The target was a ThiS family protein from Planctomycetia.

Target sequence: MPTVFIPAQLRGLTSGQAQVEVAATTVAEAIAQLDEQFPGIRARLCQGENLIPGLQVSVDDRFTRQGLSARLQAASEVHFLPVIGGG

Starting nanobody, numbered sequentially along the chain: QVQLVESGGGLVQAGGSLRLSCVVSGSISSSNLMGWYRQAPGKQRELVAAILSSGVAFYVDSVKGRFTISKDNAKKTVYLQMNSLKPEDTADYFCNLRDLENPDYDVWGQGTQVTVSS

This is the structural model for those sequences.
Amino acid sequence: MPTVFIPAQLRGLTSGQAQVEVAATTVAEAIAQLDEQFPGIRARLCQGENLIPGLQVSVDDRFTRQGLSARLQAASEVHFLPVIGGG
Amino acid sequence: QVQLVESGGGLVQAGGSLRLSCVVSGSISSSNLMGWYRQAPGKQRELVAAILSSGVAFYVDSVKGRFTISKDNAKKTVYLQMNSLKPEDTADYFCNLRDLENPDYDVWGQGTQVTVSS
């Protein structure tokens, strides 16, 4: 099962858990399953069908332009990181 | 207060290598994200690579396999090893530190120029 690493600011929503395993094949599914377990977390990660501005997702060790559509494998590690590019 | 000082930039021929260093002075949180960004003339600053305080590293596609971000906690230093350099890697390279407990706070270094000639 993919492992989602919870941003430090959101760990209050996950009862202090830094990592949560989810049965998901995309980032969007992973977020939906997180929100089912921890209501309100989707609103902190997403704006509509996109990640909130200033947040990027990494699958394994790569930042992806696919955002919520990025695919996950069974051993995938998902990070949501505040990496604000451009200026 | 925290300061970042980059070094290691310079002029190098295509195919060459450089190692950038970013030395941190001051106190840093135990939960942080450090990164290297670059800005070519007339372009927006773009992310290159990032590393969590835990040591987990992340890369953009254009540099994956050529660049390696790493850190030495004892020296409070973050490195960017750049191999197989191309002219399109020419840019001013900036180090960034972000406190993940307070991500509205970040610190930038002054930058170090990398020029890759053909």

All structures and outcomes here were computed, and none was tested experimentally.

The first variant changed the binder's Leu52 to Phe and Phe58 to Ile. In CDR2, Leu52 grazed the target's His79 and Leu81, while Phe58 lay against its Ser58, Asp61, Phe63, His79 and Leu81. With both replacements, binding was expected to fall far below the baseline, the starting design. No reliable pose emerged. Ile may have covered too little of that broad patch, or Phe52 may have crowded it.

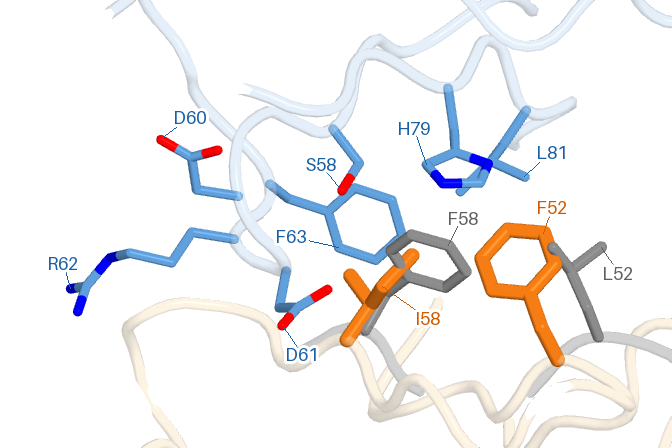
Phe58 to Ile and Leu52 to Phe near target Phe63, His79 and Leu81, with old side chains gray, new ones orange and target residues blue. Here and below, any dashes link polar atoms that lie close in one sampled model; the text follows the consensus of the predictions, so the two can differ.

Next came Ala57 to Val and Pro103 to Thr. Ala57 brushed target Asp61, and Pro103, in CDR3, rested on target Gln9 and Pro82. The pair severely impaired predicted binding. The complex could not be placed with confidence, possibly because proline had helped hold the loop's shape.

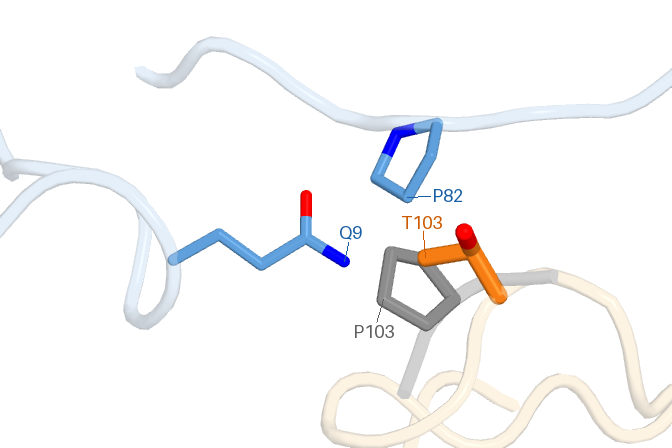
Pro103 to Thr beside target Gln9 and Pro82.

Leu33 to Tyr was paired with Leu52 to Val. Leu33, in CDR1, sat on target Pro82, near Leu52's light contact with target Leu81. These replacements rendered the modelled binder far less potent. The pose was uncertain, and Tyr may have fitted poorly where leucine had sufficed.

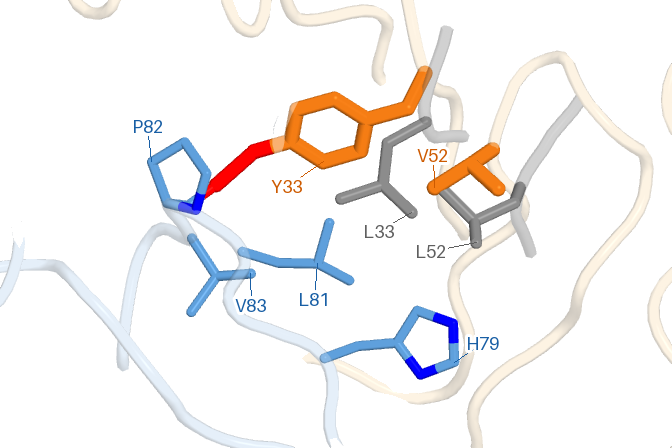
Leu33 to Tyr and Leu52 to Val near target His79, Leu81 and Pro82.

Leu33 to Trp, Ala57 to Asp and Phe58 to Leu altered the residues facing target Pro82, Asp61 and the Phe63 patch, respectively. Binding was expected to decrease sharply. No dependable arrangement was found. Added bulk, an acid near target Asp61 and the lost aromatic ring were all plausible causes.

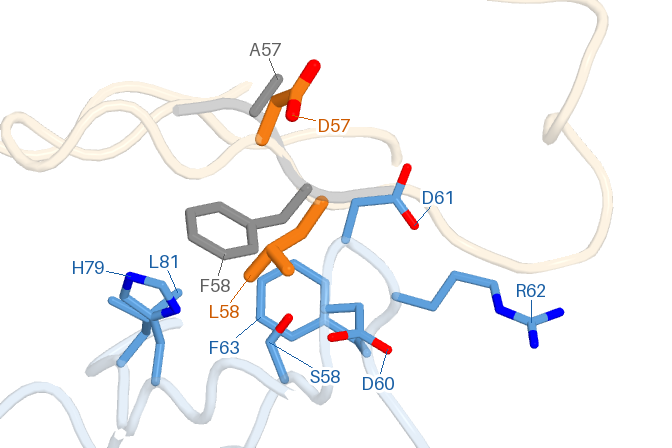
Phe58 to Leu and Ala57 to Asp, laid onto the baseline pose, near target Asp61, Phe63 and Leu81.

Another variant combined Tyr59 to His with Leu100 to Ile. Tyr59 made backbone-to-backbone hydrogen bonds with target Asp61 and Phe63, and Leu100 leaned on target Pro82. The combination greatly weakened predicted binding, leaving no trustworthy pose. His retained the same backbone groups, so any harm from it was probably indirect, while Ile's earlier branching may have spoiled the packing.

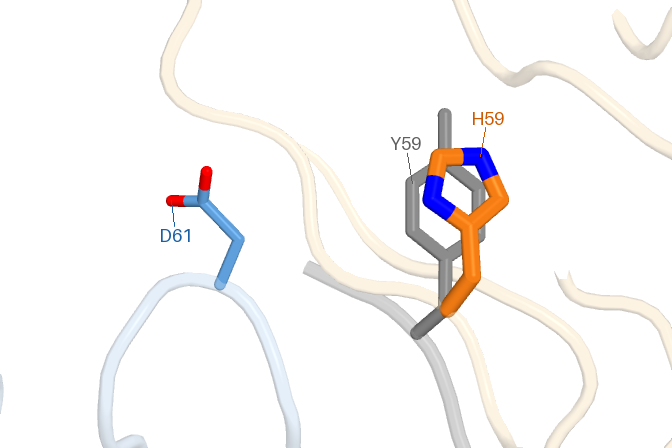
Tyr59 to His beside target Asp61.

Leu33 to Tyr and Leu100 to Met replaced both leucines touching target Pro82. They left the binder far less potent in prediction. Again the pose was unresolved, suggesting that the fit around this proline depended on shape as well as hydrophobicity.

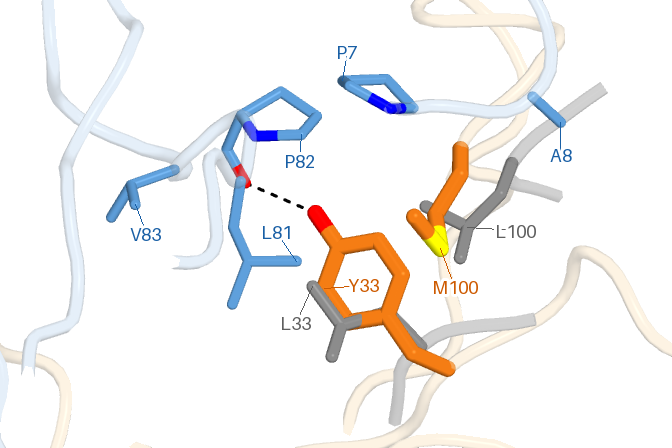
Leu33 to Tyr and Leu100 to Met around target Leu81, Pro82 and Val83.

Met34 to Ala, Glu101 to Tyr and Asp106 to Tyr followed. Glu101 skimmed target Ala8 and Gln9, and the other two had no consistent contact. Binding was expected to stay about level with the baseline. Tyr101 settled on target Ala8, Tyr106 on Ile84, and binder Leu33 reached target Leu81. Why the added packing brought no clear gain was not evident, and the baseline was unchanged.

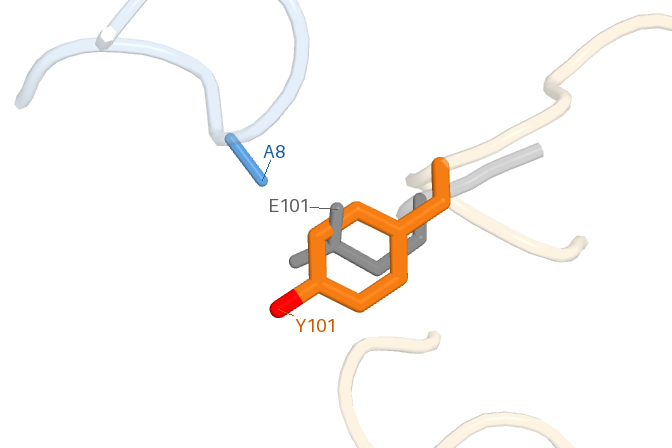
Glu101 to Tyr beside target Ala8.

Glu101 to Tyr was then combined with Ser31 to Glu and Val56 to Thr, neither of whose original residues held a lasting contact. This set improved predicted binding and became the baseline. Glu31 touched target Ala8 and formed a salt bridge with Arg11, Tyr101 covered Ala8, and Thr56 grazed His79. Binder Leu33 and Leu52 also packed against target Leu81. The new charge pair was a likely contributor, though it was not tested alone.

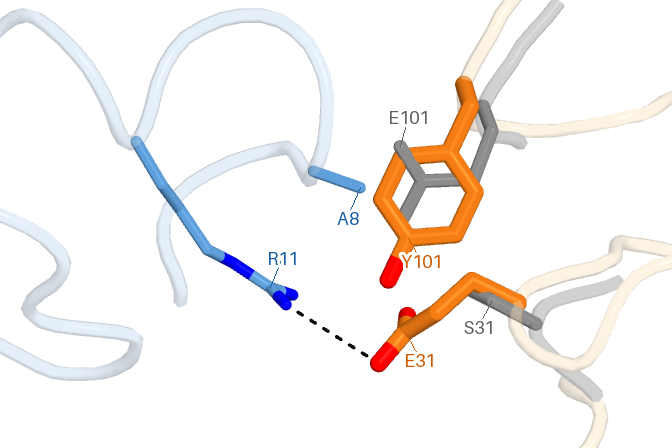
Glu101 to Tyr and Ser31 to Glu near target Ala8 and Arg11.

Leu33 to Asn, Phe58 to Pro and Leu100 to Phe changed the residues covering target Leu81, Pro82 and the Phe63 patch. They made the computed binder much less potent, with no credible pose. Asn put a polar group against a nonpolar surface, and Pro may have distorted the backbone beside binder Tyr59.

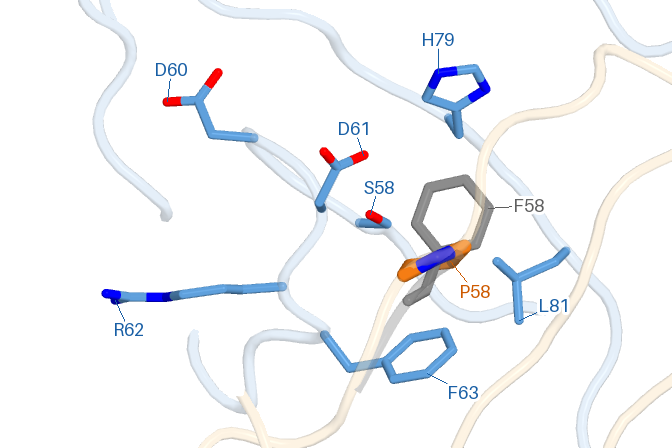
Phe58 to Pro near target Ser58, Asp61, Phe63, His79 and Leu81.

Met34 to Ala and Asp106 to Tyr were tried on the current baseline, where neither original residue steadily met the target. Binding was expected to increase, and both were carried forward. Ala34 stayed clear of the target, while Tyr106 packed against its Ile84, plausibly a better partner for a ring than for a carboxylate. The pair had brought no clear gain alongside Tyr101 alone, so its benefit may have depended on Glu31 or Thr56.

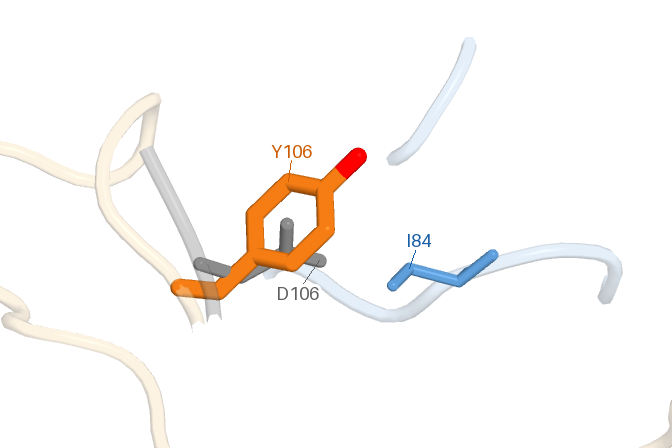
Asp106 to Tyr beside target Ile84.

The next variant carried Glu31 to Asp, Phe58 to Leu and Arg98 to Ile. Glu31 paired with target Arg11, Phe58 spanned its usual patch, and Arg98 lay on target Pro82 and hydrogen-bonded to its backbone. Predicted binding suffered badly. Asp31 kept the salt bridge, but Leu58 missed target His79 and Leu81, and Ile98 kept only the packing. The pose shifted: binder Leu33 left target Leu81 and Pro82, and Tyr37 lost a hydrogen bond to the target's Ile84 backbone. New contacts with target Phe5, Gln9 and His79 apparently could not compensate.

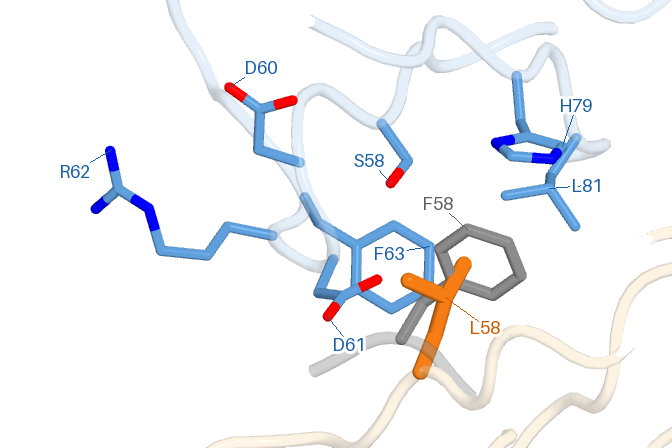
Phe58 to Leu near target Ser58, Asp61, Phe63, His79 and Leu81.

Phe58 to Asn, Pro103 to Tyr and Tyr106 to Lys replaced side chains resting on the target's Phe63 patch, Gln9 and Pro82, and Ile84, respectively. The modelled binder became far less potent and had no settled pose. Trading aromatic rings for polar or charged groups probably disrupted the hydrophobic packing.

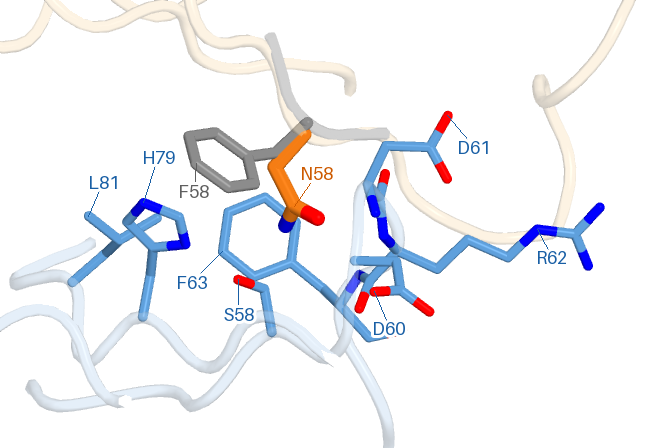
Phe58 to Asn, laid onto the baseline pose, near target Phe63, His79 and Leu81.

Glu31 to Asp and Arg98 to Ile were then tested with Phe58 intact, changing the partners of target Arg11 and Pro82. Binding was expected to drop steeply, and the pose was unreliable. Leu58 was thus not needed for such a loss, but the shorter acid and the missing hydrogen bond could not be separated as causes.

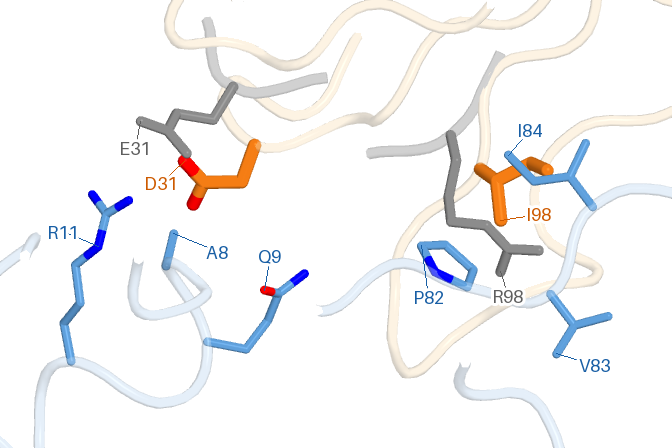
Arg98 to Ile and Glu31 to Asp near target Arg11, Pro82 and Ile84.

Ala50 to Val came with Tyr59 to Arg. Ala50 touched target Phe63, and Tyr59 bonded to the neighbouring target backbone. The pair impaired predicted binding. Val50 still met Phe63 and Glu31 regained packing on target Ala8, but Arg59 lost the backbone bonds and sat near target Arg62. Binder Lys64 also lost its salt bridge with target Asp61. Repulsion between the arginines may have unsettled this edge.

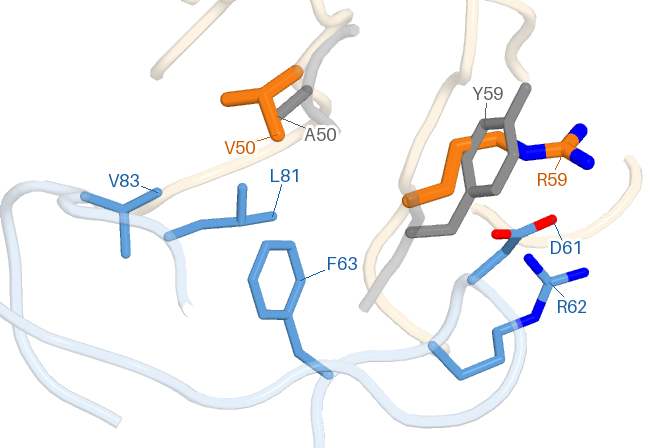
Tyr59 to Arg and Ala50 to Val near target Asp61, Arg62 and Phe63.

Glu31 to Asp, Tyr59 to His and Tyr106 to Ile altered the contacts with target Arg11, the Asp61 and Phe63 backbone, and Ile84. They rendered the binder far less potent in prediction. Asp31 lost the salt bridge and only brushed target Ala8, His59 bonded to Asp61 alone, and Ile106 still touched Ile84. The weakened polar contacts were the likeliest explanation.

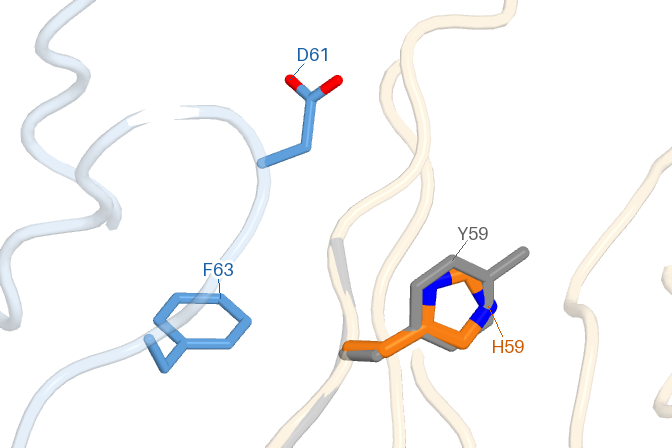
Tyr59 to His beside target Asp61 and Phe63.

Ala57 to Ser and Tyr106 to Asn changed a marginal contact with target Asp61 and the ring on target Ile84. Binding was expected to decrease greatly, and no convincing pose remained. Asn probably suited Ile84 poorly, although every variant altering Ala57 had also fared badly.

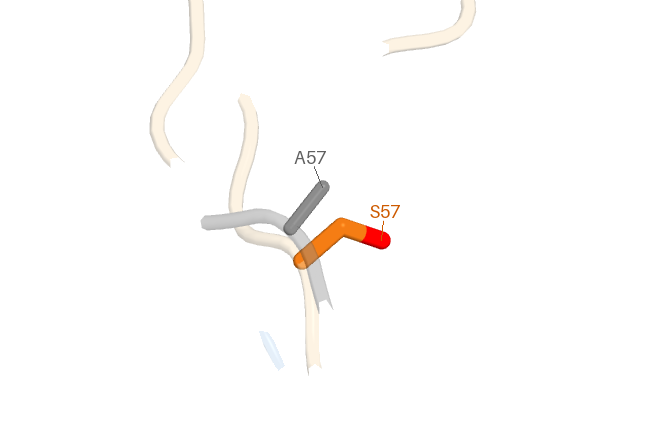
Ala57 to Ser, with no target residue close enough to be drawn.

Asn32 to Tyr was paired with Arg98 to Ile. Asn32 had no regular contact, and Arg98 both packed against and hydrogen-bonded to target Pro82. Together they improved predicted binding and were kept. Ile98 gave up the hydrogen bond but touched target Pro82 and Ile84, and binder Tyr37 added target Val83. Tyr32 made no steady contact. Ile98 appeared to suit this nonpolar stretch, so its earlier losses may have come from the accompanying Asp31, unless Tyr32 supplied indirect support.

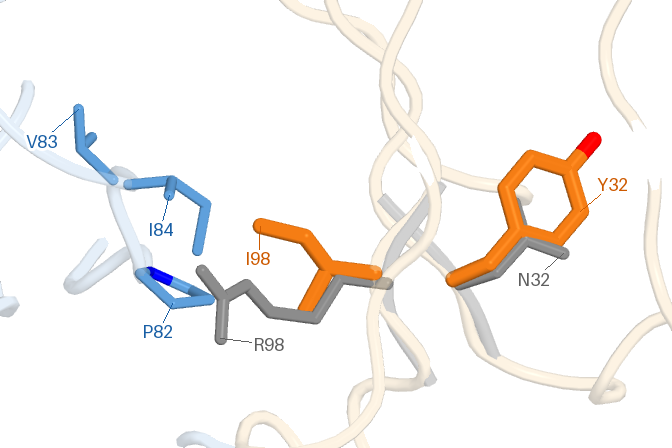
Arg98 to Ile and Asn32 to Tyr near target Pro82, Val83 and Ile84.

That variant was the best overall, with a confidently modelled interface and far better predicted binding than the start. It carried Glu31, Tyr32, Ala34, Thr56, Ile98, Tyr101 and Tyr106.

Final sequence: QVQLVESGGGLVQAGGSLRLSCVVSGSISSEYLAGWYRQAPGKQRELVAAILSSGTAFYVDSVKGRFTISKDNAKKTVYLQMNSLKPEDTADYFCNLIDLYNPDYYVWGQGTQVTVSS

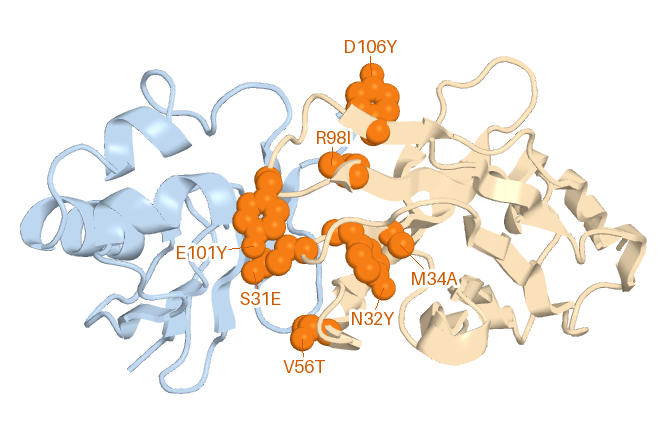
The final complex, with the target pale blue, the binder pale orange and the changed side chains as orange spheres.

The predictions favored close hydrophobic cover of target Leu81 to Ile84, supplied by binder Leu33, Tyr37, Leu47, Ile98, Leu100, Pro103, Tyr106 and Trp108. They also favored binder Phe58 across target Phe63, His79 and Leu81, with Tyr59 maintaining the adjacent backbone bonds. At the edges, the best design placed Tyr101 on target Ala8 and matched charges: binder Glu31 with target Arg11, binder Asp61 with target Arg62, and binder Lys64 with target Asp61.

The predictions disfavored variants that replaced binder Leu33, Phe58, Tyr59, Leu100 or Pro103, shortened Glu31 to Asp, put Arg near target Arg62, or swapped Tyr106 for Lys or Asn. Because replacements always came in groups, these preferences remained inferences about individual positions.